Researcher: Which surface does the binder cover? The target is a rhodanese-like protein from the Bacteroidota/Chlorobiota group.

Target sequence: MDITEIRTPKRSKNHMIPNKIGTEPDLVEVDTTWCSIQPMQVAQGVLTVGELEVHHHQKKDLPVIDVRKPDTTGAVSISGSKYIPYDELVERMDELDENNPTIFFCNGPQCPQSSIAIKNLLSAGYPANKILYYRGGMHDWITLGLPVQGSLQGK

Starting minibinder sequence: NRRKEAFERLLSQASFISEELRQLFREVFEIITSGGKNNRKKIREAFVKLMDFILEEAESLSEEQRESLYQLFQLVVDIRLFIYRYEYQQ

Backbone model:
């Protein structure tokens, strides 16, 4: 077998496996959800962070918010994260800790839910320097094998 | 190959990190590039340990040094994500 042969990614219903566009090096095919790739910076003053910053938040008990809408059977999320769906976040703003930076994430760059959540918070007056955007999301977190917390099934 | 050469070049440029952290970067690089199916627990433990060491050493680094160290870590992340995409699609 030719070890240098690049296999074409298969379309997947699992949002954790992006589909590559062969001739577009900076783009990926969006699966069955949102068709837009989110920008590297969602808004002025909002930092985009990676796994190191998420890990730092976990170690310091600083807030990490999963803005996805899990199904009724539960979902897998980043260990220690709190679920607040993106369309409930402004009305649940009193659950946020404005004294510390908060990381917000969803499934990854093809998922607009974090971007929408962040823009809604900003429109409601939440300070931009207290918002951190984990753009890699669940897709990158799981791909790296990093710790997750389970569903309603006890995982 | 080109990924290993890029890794070693960035690692050598990070002259300010401890030998312990340097060796840990090499160990993680070997785990993620072994080509075999490592269990998820082994990969998780390696990344968590690496991130712990990076965050601890970063406290004493200048901003420029921290940025360079984080760039090296990002390269390791990118290599793992690339390998996973092509191997997992089977």
């Amino acid at each position: 077998m030719d070890i240098t042969e690049i296999r074409t990614p298969k379309r997947s219903k699992n949002h954790m496996i992006p589909n590559k566009i062969g001739t577009e090096p900076d783009l990926v095919e969006v699966d069955t959800t949102w068709c837009s790739i989110q920008p590297m910076q969602v808004a002025q003053g909002v930092l985009t962070v990676g796994e190191l910053e998420v890990h730092h938040h976990q170690k310091k008990d600083l807030p990490v918010i999963d803005v996805r809408k899990p199904d009724t059977t539960g979902a897998v999320s980043i260990s220690g994260s709190k679920y607040i769906p993106y369309d409930e976040l402004v009305e649940r703003m009193d659950e946020l800790d404005e004294n510390n930076p908060t990381i917000f994430f969803c499934n990854g760059p093809q998922c607009p839910q974090s971007s929408i959540a962040i823009k809604n918070l900003l429109s409601a007056g939440y300070p931009a320097n207290k918002i951190l955007y984990y753009r890699g999301g669940m897709h990158d977190w799981i791909t790296l094998g990093l710790p997750v917390q389970g569903s309603l099934q006890g995982k | 190959n080109r990924r290993k050469e890029a890794f070693e070049r960035l690692l050598s440029q990070a002259s300010f990190i401890s030998e312990e952290l340097r060796q840990l970067f090499r160990e993680v690089f070997e785990i993620i590039t072994s080509g075999g199916k490592n269990n998820r627990k082994k990969i998780r433990e390696a990344f968590v340990k690496l991130m712990d060491f990076i965050l601890e050493e970063a406290e004493s680094l200048s901003e420029e040094q921290r940025e360079s160290l984080y760039q090296l870590f990002q390269l390791v992340v990118d290599i793992r994500l690339f390998i996973y995409r092509y191997e997992y699609q089977q």

Modeller: It mainly covers two helical stretches of the target. One presents Glu51, Leu52, His55, His56 and Lys59. The other carries Asp140, Ile142, Thr143 and Leu144 and runs into a loop of Gly145, Leu146 and Pro147. The binder meets them with its third and fourth helices. Every structure and binding effect here is computed, and none is measured.

Researcher: Take D52Q, in the binder's third helix. Does it leave affinity intact?

Modeller: No, predicted affinity drops sharply. The binder's Asp52 hydrogen-bonds to the target's His55 and forms a salt bridge with Lys59, while glutamine only grazes both. A neutral amide cannot supply the charge pairing, and its extra length may spoil the hydrogen bond. The starting design remains the current lead.

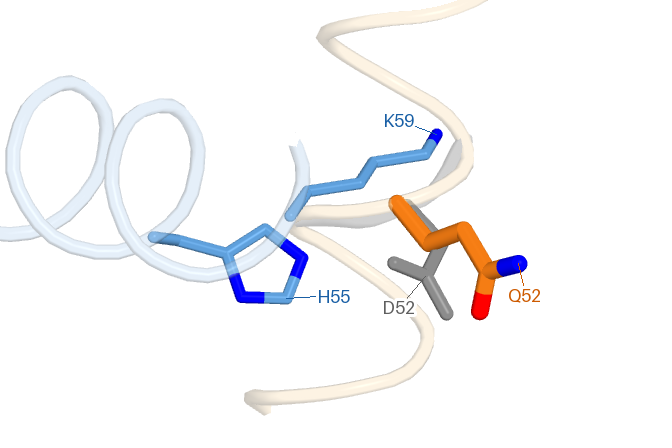
D52Q is shown beside the target's His55 and Lys59, with the old side chain gray, the new one orange and target residues blue. Here and below, any dashes link polar atoms that lie close in one sampled model; a bond that most other predictions lack is treated as absent in the text.

Researcher: Is Q13K, in the first helix, likely to harm binding?

Modeller: No, it is predicted to be neutral. Neither glutamine nor lysine makes lasting contact with the target, so the added charge has no evident partner. Gln13 stays.

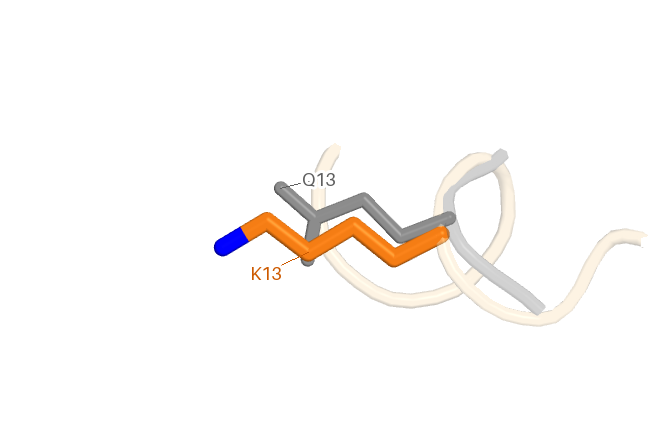
Q13K is shown with no target residue near enough to draw.

Researcher: Is I43M, in the third helix, likely to gain or lose affinity?

Modeller: It is predicted to gain. Ile43 hardly reaches the target's Leu144, whereas methionine rests against it, and the binder shifts its position. The longer, unbranched side chain probably spans a gap that isoleucine leaves open. This variant becomes the current lead.

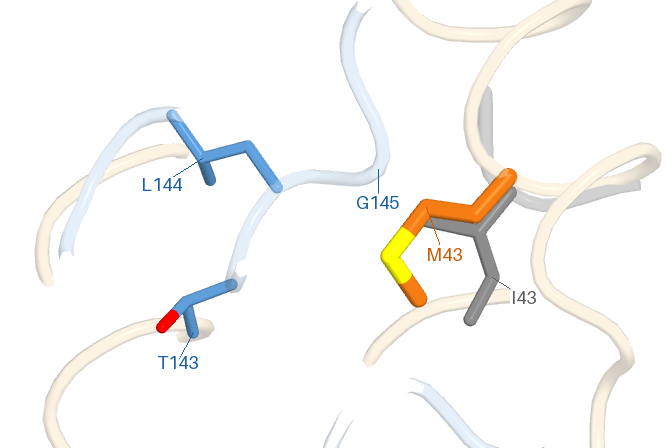
I43M is shown with the target's Thr143, Leu144 and Gly145.

Researcher: Does affinity survive R44Y, one position along?

Modeller: No, it falls steeply in the prediction. Arg44 lies along the target's Gly145, Leu146 and Pro147, but tyrosine touches only Pro147. The binder moves, its Val48 leaves Pro147, and its Arg80 loses a hydrogen bond to the backbone of the target's Thr143. A rigid ring seems unable to follow this loop as arginine does. Arg44 is retained.

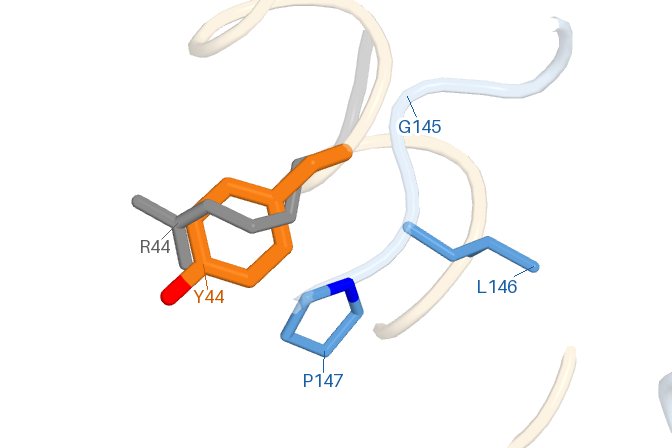
R44Y is shown against the target's Gly145, Leu146 and Pro147.

Researcher: Would G36Y, in a binder loop, be harmful?

Modeller: No, it is likely neutral for binding. The binder settles differently, but neither glycine nor tyrosine holds a contact with the target, so the ring adds no dependable packing. The current lead stands.

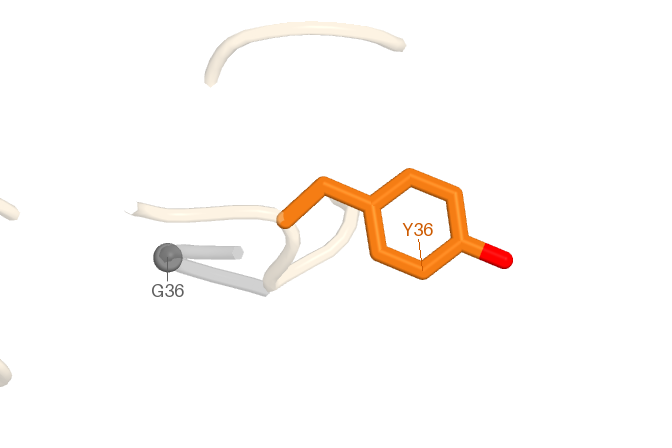
G36Y is shown with no target residue within drawing range.

Researcher: Should G36N gain or lose affinity?

Modeller: Likely neither, as predicted affinity holds. Asparagine, like glycine, often suits turns, but it finds no regular partner on the target. It is not adopted.

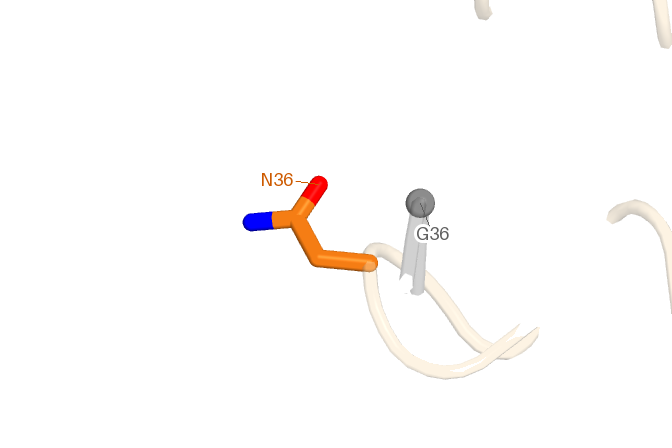
G36N is shown without target residues, as none lies close enough.

Researcher: Does G36H preserve affinity?

Modeller: Yes, modelled affinity is about the same. The pose changes, yet histidine forms no persistent contact either. This position seems tolerant because it contributes little to the interface. Gly36 stays.

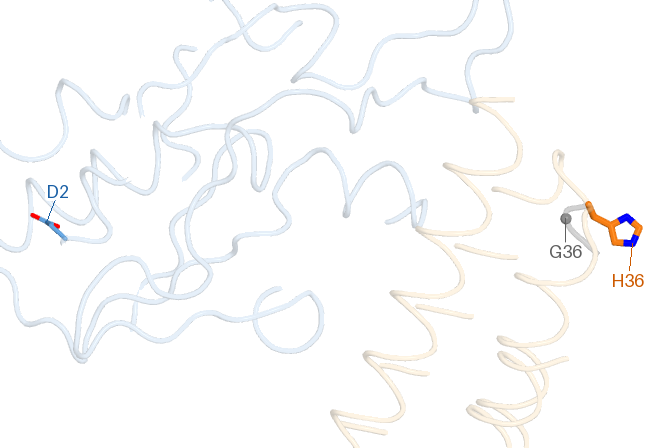
G36H is shown with the target's Asp2.

Researcher: Is R40E together with R44Y, both in the third helix, likely to hurt binding?

Modeller: Yes, it is predicted to be very harmful. In the current lead, Arg40 hydrogen-bonds to the backbone of the target's Leu146. Glutamate cannot donate that bond and only brushes the target's Lys20, Pro25, Asp26 and Gly145. Tyr44 touches Leu146 and Pro147 but misses Gly145. As the binder shifts, its Met43 comes off Leu144 and its Val48 off Pro147. R44Y alone already carries a large predicted penalty, so the effect of R40E is unclear. Neither is kept.

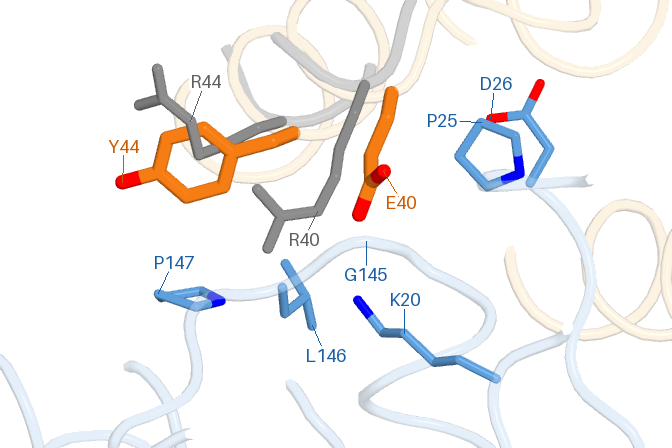
R40E and R44Y are shown with the target's Lys20, Pro25, Asp26, Gly145, Leu146 and Pro147.

Researcher: Which way does affinity go with R40Y plus Y88Q, near the end of the fourth helix?

Modeller: It is predicted to rise. Position 40 trades its backbone hydrogen bond for a ring lying against the target's Gly145, where the lack of a side chain may allow a close approach. The binder repositions, and its Tyr84 picks up the target's His139. Residue 88 has no stable contact before or after. The contacts point toward Tyr40, but neither mutation is tried alone, so the credit belongs to the pair. Both join Met43 in the current lead.

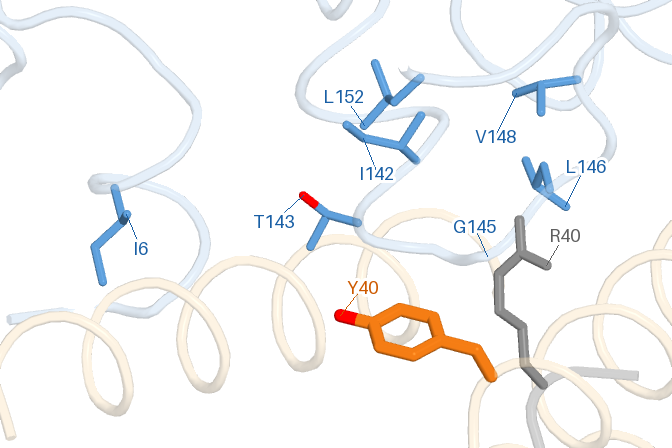
R40Y is shown among the target's Ile6, Ile142, Thr143, Gly145, Leu146, Val148 and Leu152.

Researcher: Does the reversion M43I leave affinity intact in this background?

Modeller: No, the predicted drop is large. Isoleucine again falls almost short of the target's Leu144. The binder's Arg80 stops packing against Thr143, and its Tyr84 loses His139. New contacts, from the binder's Leu55 to the target's His55 and from the binder's Leu81 to Leu144, evidently do not compensate. Methionine is thus favored in both backgrounds, probably for its reach, and it stays.

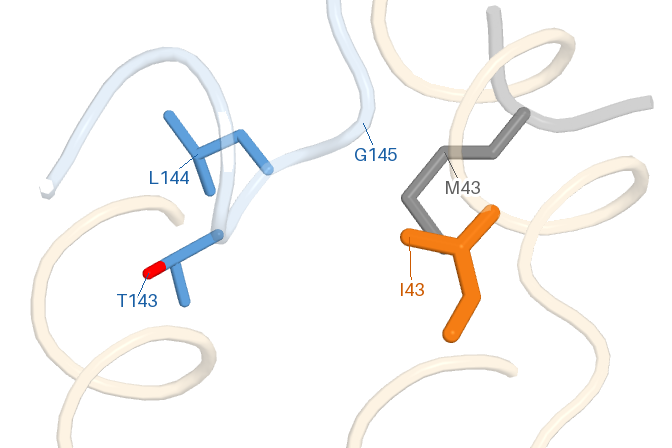
M43I is shown with the target's Thr143, Leu144 and Gly145.

Researcher: Is V77L, in the fourth helix, likely to be harmful?

Modeller: Yes, a heavy loss is predicted. Both side chains touch the target's Leu144, but the binder sits differently with leucine. Its Leu81 gains Leu144, while its Arg80 loses packing against Thr143 and its Tyr84 leaves His139. Valine may already fill the space, so that extra bulk displaces the helix. Val77 remains.

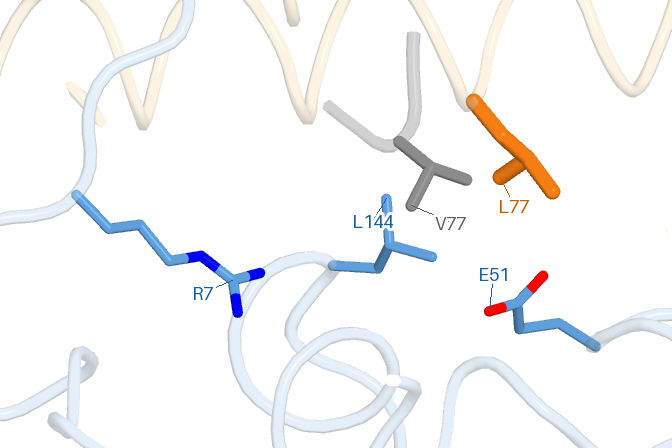
V77L is shown with the target's Arg7, Glu51 and Leu144.

Researcher: Would R44K gain or lose affinity?

Modeller: It is predicted to lose. Lysine keeps the target's Gly145 and Pro147 but gives up Leu146, and the binder shifts. The charge is unchanged, so arginine's length and broad, flat tip probably matter. Neither lysine nor tyrosine covers all of this stretch of loop, and Arg44 stays.

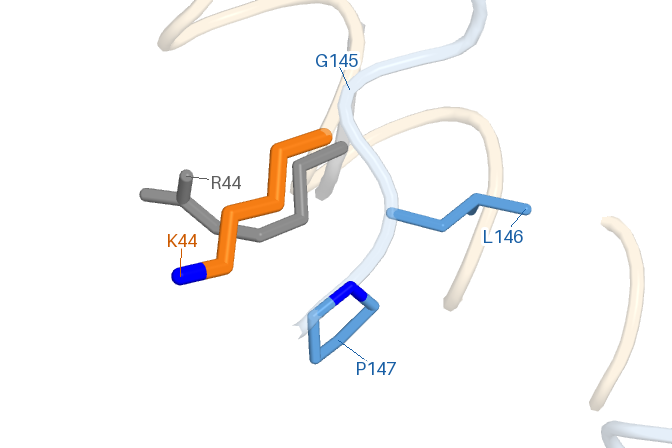
R44K is shown against the target's Gly145, Leu146 and Pro147.

Researcher: Is affinity maintained with V48I, in the third helix?

Modeller: Yes, it is predicted to be intact. Valine and isoleucine both sit against the target's Pro147. There seems to be room for the extra carbon, but it brings no new partner. The current lead keeps valine.

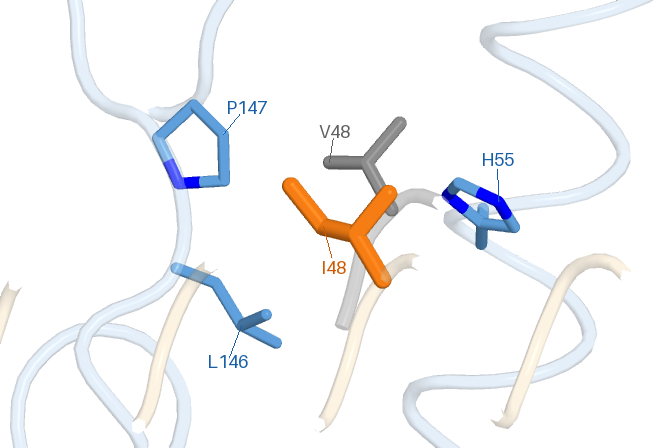
V48I is shown with the target's His55, Leu146 and Pro147.

Researcher: Is R44K combined with F82Y, in the fourth helix, likely to damage binding?

Modeller: Yes, it is likely harmful. Of the target's loop, Lys44 now holds only Gly145, and residue 82 has no consistent contact with either ring. In the altered pose, the binder's Leu81 gains the target's Leu144 and its Arg80 loses packing against Thr143. The outcome resembles R44K alone, with no sign that F82Y offsets it. Both are left out.

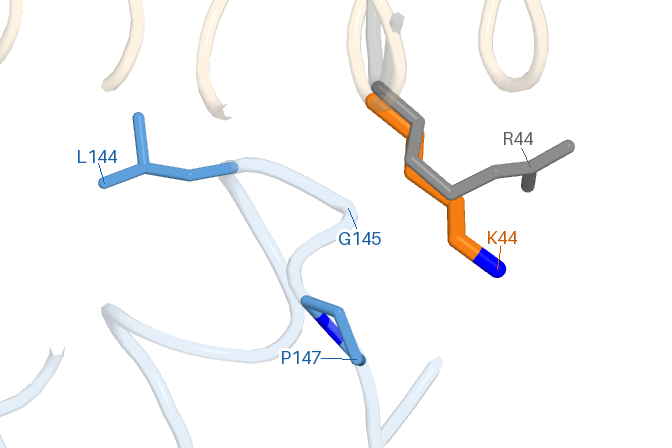
R44K is shown with the target's Leu144, Gly145 and Pro147.

Researcher: Does V48I with Y84H, in the fourth helix, stand to gain or lose affinity?

Modeller: Likely neither, with predicted affinity holding level. Ile48 keeps the target's Pro147. Tyr84 touches the target's His139 and Thr143, while the smaller histidine keeps only Thr143. The binder shifts, and its Arg44 gains a hydrogen bond to the backbone of Gly145, which might offset the lost contact. The current lead is unchanged.

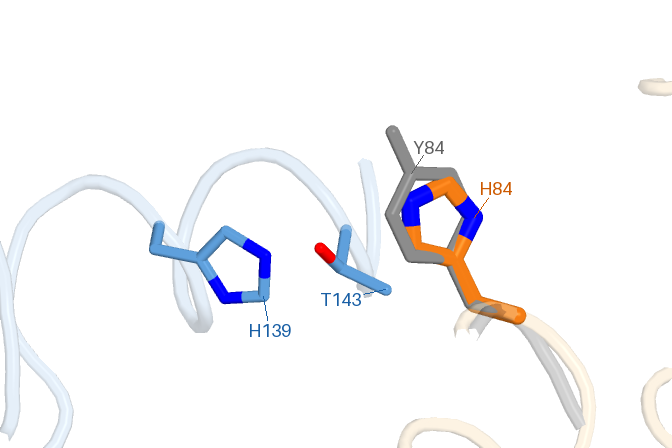
Y84H is shown with the target's His139 and Thr143.

Researcher: Does pairing Y84H with D78N, in the same helix, leave affinity intact?

Modeller: Yes, computed affinity is much the same. Residue 78 makes no sustained contact, charged or neutral. The pose moves, and His84 again keeps the target's Thr143 without His139. That suggests the His139 contact is dispensable, and that its loss alone does not explain the M43I and V77L results. The pair is not carried forward.

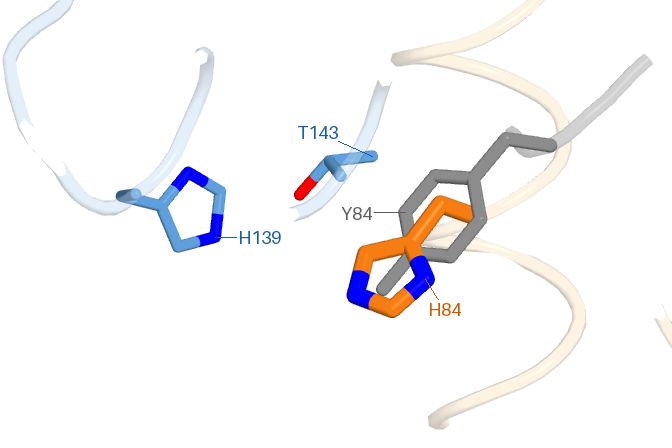
Y84H is shown beside the target's His139 and Thr143.

Researcher: Is Y84H with E27D, in the second helix, likely to be harmful?

Modeller: No, the prediction is neutral. Neither acid at position 27 engages the target steadily. With the binder repositioned, His84 keeps the target's Thr143, loses His139 and hydrogen-bonds to Arg7, for no clear net benefit. The current lead stays.

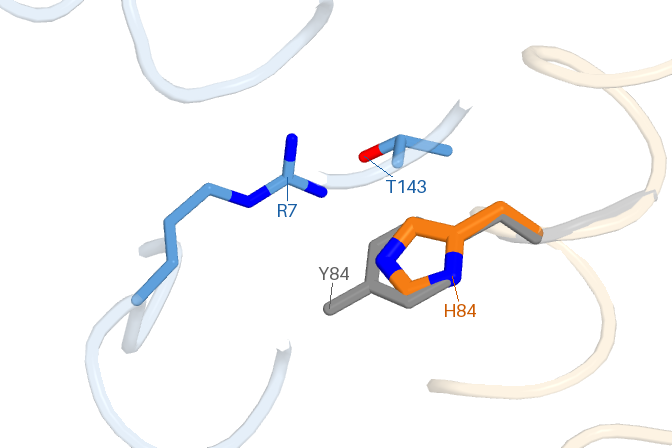
Y84H is shown with the target's Arg7 and Thr143.

Researcher: Which design is best overall?

Modeller: The one carrying I43M, R40Y and Y88Q. Its predicted binding is far better than that of the starting design, and its interface is modelled with confidence.

Final sequence: NRRKEAFERLLSQASFISEELRQLFREVFEIITSGGKNNYKKMREAFVKLMDFILEEAESLSEEQRESLYQLFQLVVDIRLFIYRYEQQQ

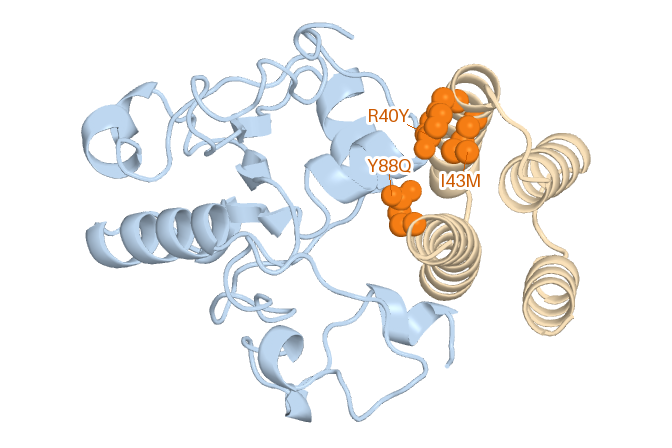
The final complex is shown with the target pale blue, the binder pale orange and the side chains that differ from the start as orange spheres.

Researcher: What does this target want from a binder?

Modeller: The predictions favor close, well-sized packing around the target's Leu144. That means a long, flexible methionine at binder position 43 and a compact valine at 77, alongside Phe47 and Arg80. Along the target's Gly145 to Pro147 loop, they favor arginine at binder position 44 and accept valine or isoleucine at 48. Tyrosine at 40 is supported only together with Gln88. Against the target's Thr143, binder position 84 takes tyrosine or, in the combinations tried, histidine.

On the other helix, the predictions favor aspartate at binder position 52, paired with the target's His55 and Lys59. The binder's Met51, Ile54, Leu55, Tyr70 and Phe73 form a hydrophobic cover over the target's Leu52, though no trial varies them.

The models argue against glutamine at binder position 52, isoleucine at 43, leucine at 77, and lysine or tyrosine at 44. Changes away from the interface, such as those at 13 and 36, offer little predicted gain.